A binder for this site on the single-stranded DNA-binding protein of Tenacibaculum maritimum faces a mixed surface. A helix lies beside a strand with exposed backbone groups, and charged side chains are scattered among hydrophobic ones. Every structure and binding outcome here is computed, and none comes from an experiment.

Target sequence: MSSLKNSVTLFGNILNNPKLIPQSNNRKLVVFNFNVVEDYKDSNRKKRVSATIVNVIAWNEKAQYIYDNLKKGTQIAIDGRIKTRQLKIDRNTEYKTEVQIDEFLILNT

Starting nanobody: QVKLEESGGGLVQAGGSLRLSCAASERTLSILNMAWFRQAPGAEREFVAVIKWYGGDTYYADSVKGRFTISRDNAKVTVYLQMNNLKREDTAVYFCAVSNRFRPSTEPERYQYWGQGTQVTVSS

Computed backbone of the complex, before any changes:
């Protein structure tokens, strides 16, 4: 098998309560910011935390579940892909790069 | 942590019925799917049935469709497996499992919490 692959695996916590954004054709979109947590230890065995903040989206059944049940602070693991949405802001076109969830799992609190 | 307690196993004649129960120790967001697996001596664990906690959808292995029914009691955080028309090949240890993944799976590796198992023996 040979194909281009767009795949992201993330672990971390939700930074803001997910927001449900109405879409056409009965589609549902949820958006939230996500803190990607990477732990490592330096040579002195001191635990260090590196944080990367990404925008995350999900569609339809996943969106409804996330909106209804998850909140700021919830820890999850995400399998997804990188997506770019084109936005019209005033008279300008802007691009927003997001992680689109394909699958997630809920970790202990 | 989620602890699972199975009950309802036993000895039954072919053609008979049993109802298995599995109670979770607590209500938590980590309970997204509850499933039954089984393992006969010398075999690998095989999928039997799963119920999605959100929405209630159910899925069955082909070998048990029409004979087994998975159901739940939300208030007791309990899943049931009604097993009808039992056959000798249904003899196995039956395990309850919980997945913290949104999508249900037939793969044992996708399940985070497991019960101790309850023996079901179908005699001729």
């Amino acid at each position: 098998m040979s194909s281009l692959k767009n795949s992201v695996t993330l672990f971390g916590n939700i930074l803001n309560n997910p927001k449900l954004i109405p879409q056409s054709n009965n589609r549902k979109l949820v958006v939230f910011n996500f803190n990607v947590v990477e732990d490592y230890k330096d040579s002195n065995r001191k635990k260090r935390v590196s944080a990367t903040i990404v925008n995350v989206i999900a569609w339809n059944e996943k969106a409804q579940y996330i909106y209804d049940n998850l909140k700021k602070g919830t820890q999850i693991a995400i399998d997804g892909r990188i997506k770019t949405r084109q936005l019209k802001i005033d008279r300008n076109t802007e691009y927003k790069t997001e992680v689109q969830i394909d699958e997630f799992l809920i970790l202990n609190t | 942590q989620v602890k699972l307690e199975e009950s309802g196993g036993g000895l039954v004649q072919a053609g008979g019925s049993l109802r298995l129960s599995c109670a979770a120790s607590e209500r938590t967001l980590s309970i997204l799917n509850m499933a039954w697996f089984r393992q006969a001596p010398g075999a690998e664990r095989e999928f039997v049935a799963v119920i999605k906690w959100y929405g209630g959808d159910t899925y069955y292995a082909d070998s048990v469709k029409g004979r087994f029914t998975i159901s739940r009691d939300n208030a007791k955080v309990t899943v049931y497996l009604q097993m009808n028309n039992l056959k000798r090949e249904d003899t196995a240890v039956y395990f309850c499992a919980v997945s913290n993944r949104f999508r249900p799976s037939t793969e044992p590796e996708r399940y985070q919490y497991w019960g101790q198992g309850t023996q079901v023996t179908v005699s001729s």

Residues are numbered sequentially along each chain, not by an antibody scheme. Each variant edits the working design, the best binder so far, and is compared with it.

## Variant 1: S30I and L32E

In the binder's CDR1, S30 grazes target I106, L107 and N108, while L32 rests against target Y65 and I106. After S30I and L32E, how well does this binder bind?

Prediction: Probably far less well, with no reliable pose. A likely cause is the charge placed against hydrophobic side chains at position 32, though S30I may contribute.

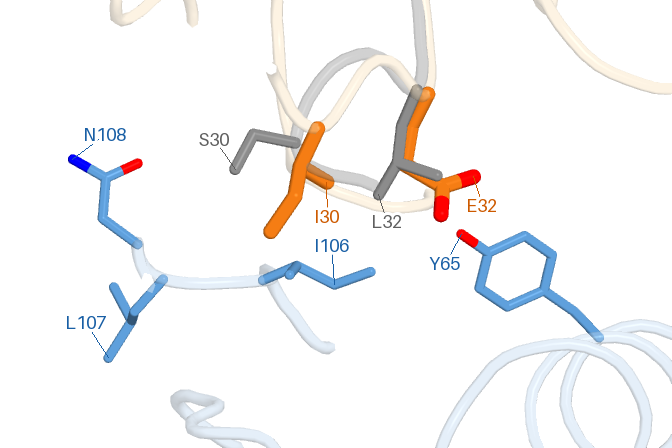
S30I and L32E overlaid on the earlier pose, with old side chains gray, new ones orange, and target Y65, I106, L107 and N108 blue. The close-ups each come from a single predicted structure, whose polar contacts are dashed; the text counts only contacts that most of the models share.

## Variant 2: Y54E and F102K

Y54 in CDR2 touches target Y65 and hydrogen-bonds to D68. F102 in CDR3 nestles among target E61, K62, Y65 and F104. With Y54E and F102K, is binding tightened or loosened?

Prediction: Greatly loosened, by the look of it. No convincing complex forms, plausibly because charged groups replace both rings that cover target Y65.

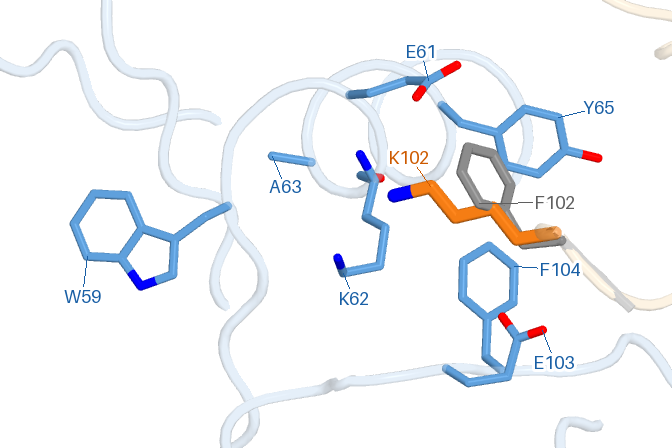
F102K overlaid on the earlier pose, among target E61, K62, Y65 and F104.

## Variant 3: N100G and F102L

N100 in CDR3 touches target L105 and hydrogen-bonds to the I106 backbone through both its backbone and its side chain. Binder F102 sits between helix and strand. Do N100G and F102L damage binding?

Prediction: They do, severely, leaving the pose uncertain. Glycine gives up a side-chain hydrogen bond, and leucine may fill the ring's space poorly.

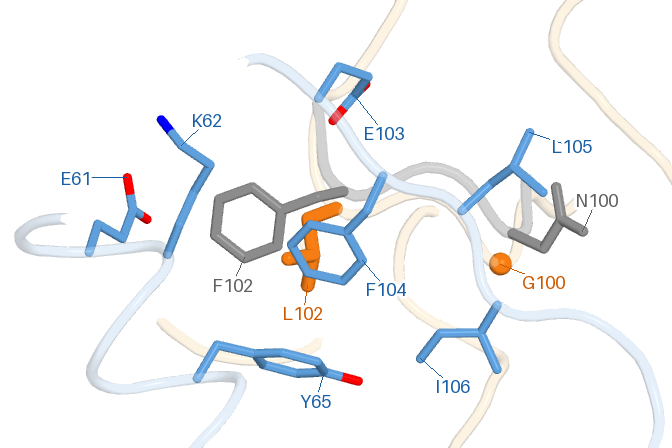
N100G and F102L overlaid on the earlier pose, near target Y65, F104, L105 and I106.

## Variant 4: S30R and R101N

Binder S30 skims the end of the target strand. Binder R101 touches target L105 and forms salt bridges with D79 and E103. Would S30R and R101N be worth keeping?

Prediction: No, modelled binding declines sharply, without a dependable pose. Arginine may crowd position 30, or asparagine may suit target L105 poorly. The contacts do not settle which.

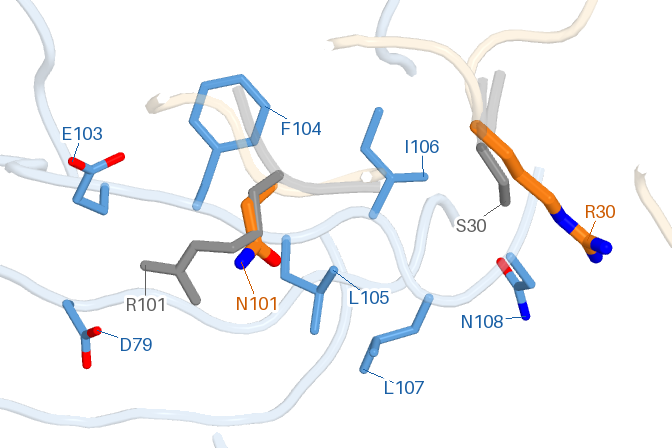
S30R and R101N with target D79, E103, L105 and I106.

## Variant 5: Y54F and F102L

Binder Y54 and F102 both lean on target Y65, and Y54 also hydrogen-bonds to target D68. After Y54F and F102L, how well does this binder bind?

Prediction: Probably much less well, with no clear placement. Both replacements are hydrophobic, which suggests that the lost hydroxyl, the lost ring at 102, or both matter.

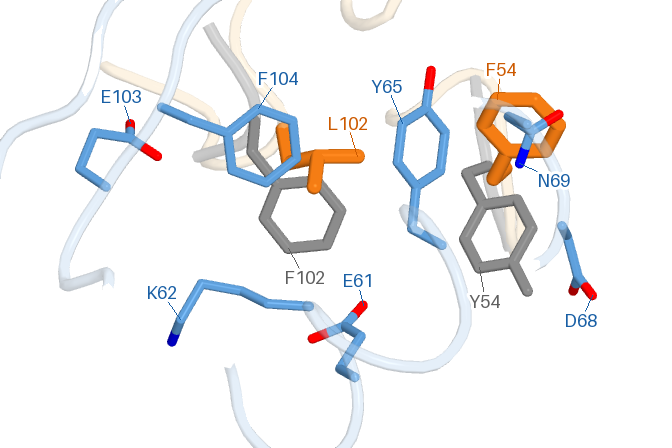
Y54F and F102L overlaid on the earlier pose, near target Y65, D68 and F104.

## Variant 6: Y54W and Y113L

Binder Y54 meets the target helix at Y65 and D68, while Y113 in CDR3 makes no lasting target contact. With Y54W and Y113L, is binding tightened or loosened?

Prediction: Tightened, by the look of the model. W54 lies against target Q64 and Y65. Its broader ring may outweigh both the lost D68 hydrogen bond and a new like-charge approach between binder D57 and target E61, though Y113L could help indirectly. Both edits enter the working design.

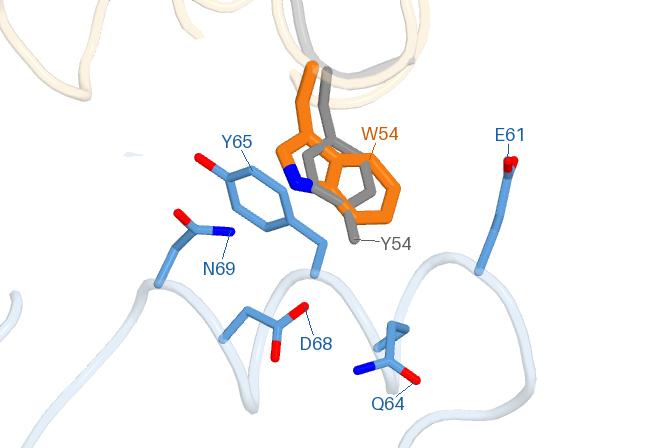
Y54W beside target Q64, Y65 and D68.

## Variant 7: N100L and R103G

Binder N100 hydrogen-bonds to the target I106 backbone, while R103 in CDR3 now only brushes target D102 and E103. Do N100L and R103G damage binding?

Prediction: They do; binding is expected to suffer badly, and no trustworthy pose emerges. Leucine cannot supply the side-chain hydrogen bond, and glycine may make the loop too flexible.

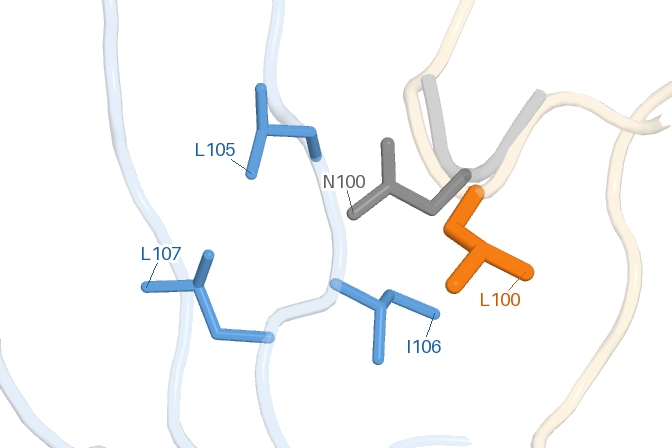
N100L overlaid on the earlier pose, beside target L105, I106 and L107.

## Variant 8: L29N and W54F

L29 in CDR1 contacts target N69, I106 and T109, and binder W54 covers target Q64 and Y65. Would L29N and W54F be worth keeping?

Prediction: No, computed binding falls steeply and the pose is unresolved. A polar residue at 29 and a smaller ring at 54 probably reduce hydrophobic contact in both loops.

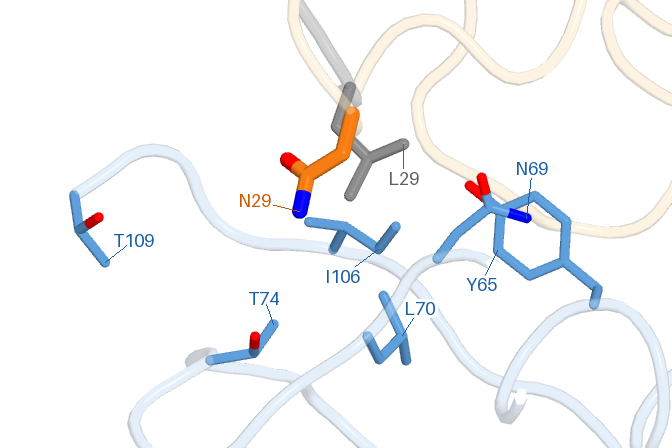
L29N near target N69, I106 and T109.

## Variant 9: T28K and N100L

T28 in CDR1 just reaches target T109, while binder N100 holds the target strand at L105 and I106. After T28K and N100L, how well does this binder bind?

Prediction: Probably far less well, with no settled complex. N100L now accompanies a large loss with different partner edits, which points to the missing amide without isolating it.

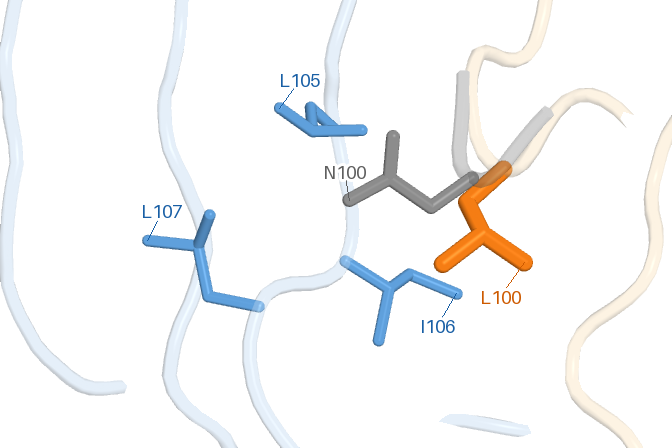
N100L beside target L105, I106 and L107.

## Variant 10: L29I and F102M

Binder L29 rests on target N69, I106 and T109, and binder F102 tucks against target E61, K62, Y65 and F104. With L29I and F102M, is binding tightened or loosened?

Prediction: Apparently much loosened, with no credible pose. Hydrophobic character is preserved, so shape is the likely issue: isoleucine branches nearer the backbone, and methionine lacks a flat ring.

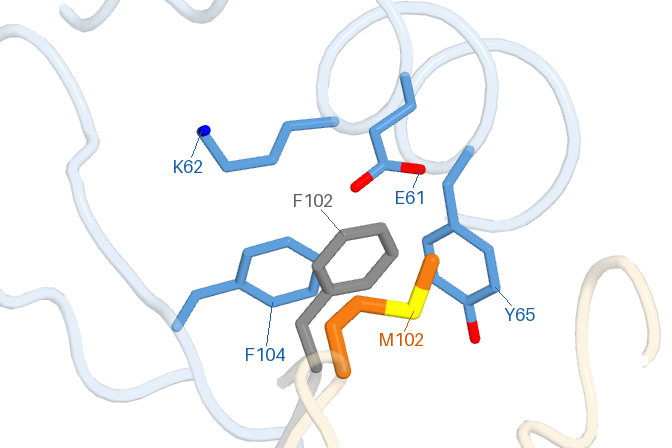
F102M overlaid on the earlier pose, among target E61, K62, Y65 and F104.

## Variant 11: L32G and W54F

Binder L32 touches target Y65 and I106, and binder W54 touches target Q64 and Y65. Do L32G and W54F damage binding?

Prediction: They do, heavily, and the binder cannot be placed reliably. Removing one side chain and shrinking the other probably leaves target Y65 poorly covered.

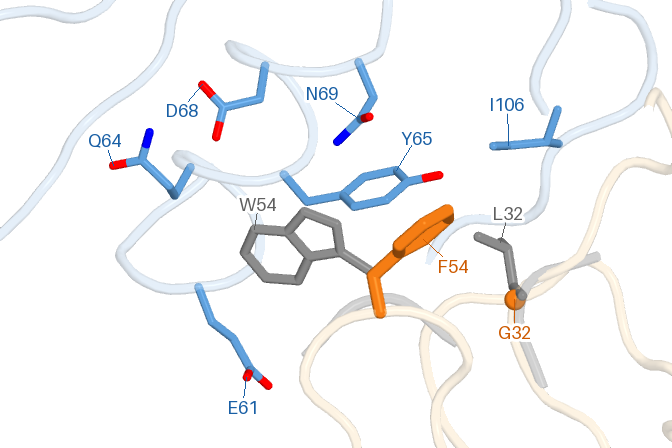
L32G and W54F overlaid on the earlier pose, near target Q64, Y65 and I106.

## Variant 12: N100F and R101F

Binder N100 hydrogen-bonds to target I106. In the working design, binder R101 leans on target L105 without its original salt bridges. Would N100F and R101F be worth keeping?

Prediction: No, expected binding drops greatly, with no clear pose. Adjacent rings may crowd the strand, and neither can replace the amide's hydrogen bond.

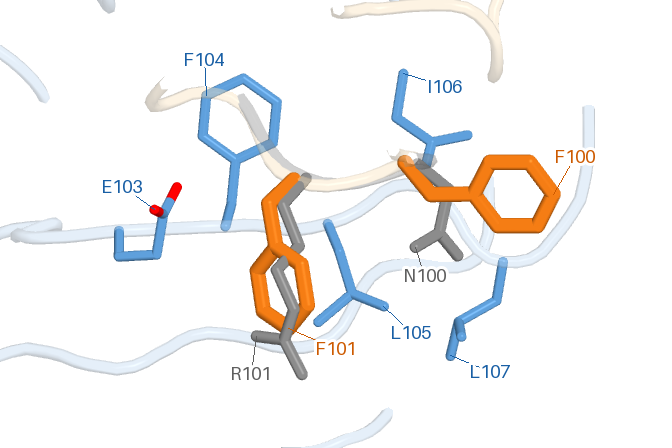
N100F and R101F along target E103 to L107.

## Variant 13: W54Y and N100L

Binder W54 sits on target Q64 and Y65, and binder N100 pairs with the target strand. After W54Y and N100L, how well does this binder bind?

Prediction: Probably much less well, with its placement in doubt. Tyrosine at 54 supports a pose in the starting design, so losing the N100 amide is the stronger suspect.

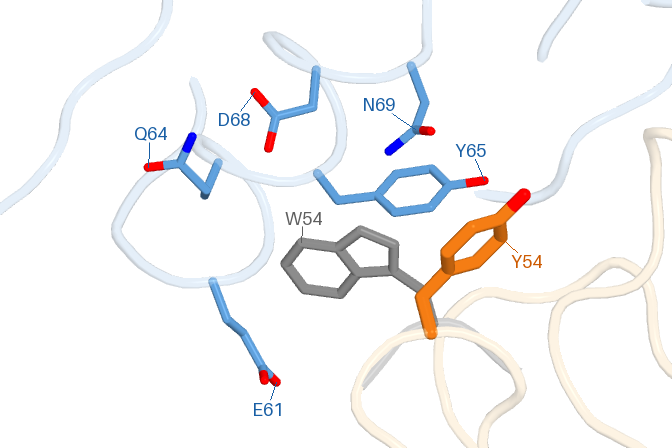
W54Y overlaid on the earlier pose, beside target Q64, Y65 and D68.

## Variant 14: L32M and R101K

Binder L32 fits against target Y65 and I106, and binder R101 against target L105. With L32M and R101K, is binding tightened or loosened?

Prediction: Sharply loosened, it seems, with no convincing complex. Both edits are conservative, and the contacts do not explain so large a loss.

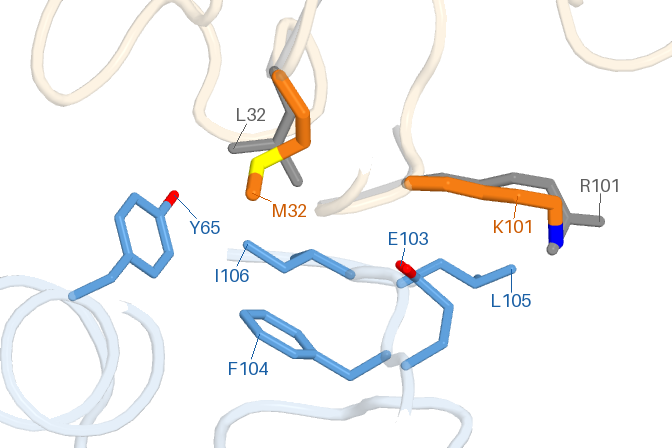
L32M and R101K with target Y65, E103, L105 and I106.

## Variant 15: R101A and R103S

Binder R101 rests on target L105, while binder R103 only grazes target D102 and E103. Do R101A and R103S damage binding?

Prediction: They don't; modelled binding improves. A101 keeps the contact with target L105, and S103 hydrogen-bonds to target E103 through both backbone and side chain. Shorter side chains may let CDR3 settle against the strand, though neither edit is tested alone. Both enter the working design.

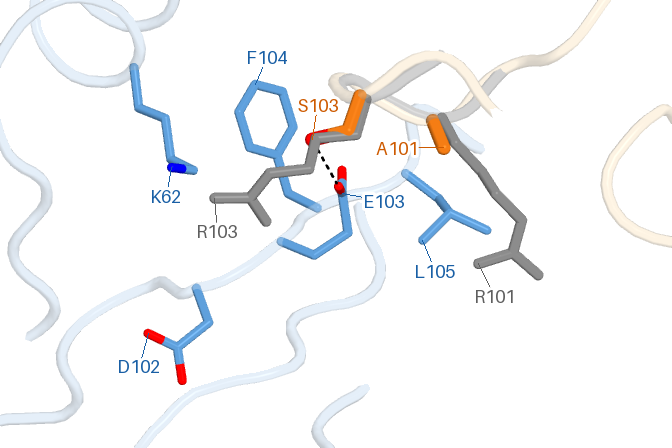
R101A and R103S near target D102, E103 and L105.

## Variant 16: W54F and N100V

Binder W54 covers target Q64 and Y65, and binder N100 hydrogen-bonds to the target I106 backbone. Would W54F and N100V be worth keeping?

Prediction: No, computed binding declines greatly, leaving no reliable pose. Phenylalanine probably covers less of the helix, and valine's side chain cannot hydrogen-bond to the strand.

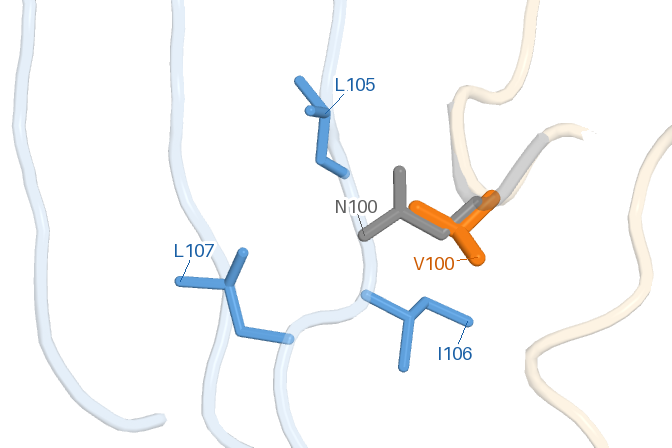
N100V beside target L105, I106 and L107.

## What this target wants

The best design is variant 15, carrying Y54W, R101A, R103S and Y113L. It is predicted to bind far better than the start, with moderate confidence in its interface.

Final sequence: QVKLEESGGGLVQAGGSLRLSCAASERTLSILNMAWFRQAPGAEREFVAVIKWWGGDTYYADSVKGRFTISRDNAKVTVYLQMNNLKREDTAVYFCAVSNAFSPSTEPERYQLWGQGTQVTVSS

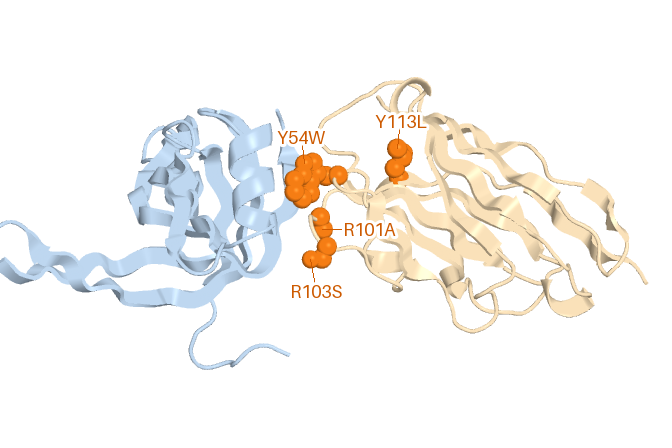
The final complex, with the target pale blue, the binder pale orange and the side chains that differ from the start as orange spheres.

The predictions favor a CDR3 that pairs backbone to backbone with the target strand, binder N100 with target I106 and binder F102 with target F104. They prefer a hydrogen-bonding amide at 100 and an aromatic ring at 102. Small A101 and polar S103 together do better than arginines, despite the acidic target residues nearby.

On the helix, the favored binder lays broad W54 over target Q64 and Y65. Binder K52 forms a salt bridge with target E61, though no edit tests it. In CDR1, the favored leucines at 29 and 32 cover target I106, with L32 also reaching target Y65.

The predictions argue against charges at binder positions 32, 54 and 102, hydrophobic replacements for N100, aliphatic replacements for F102, and shrinking W54 or L32. Because every variant pairs its edits, these preferences for individual positions remain inferences.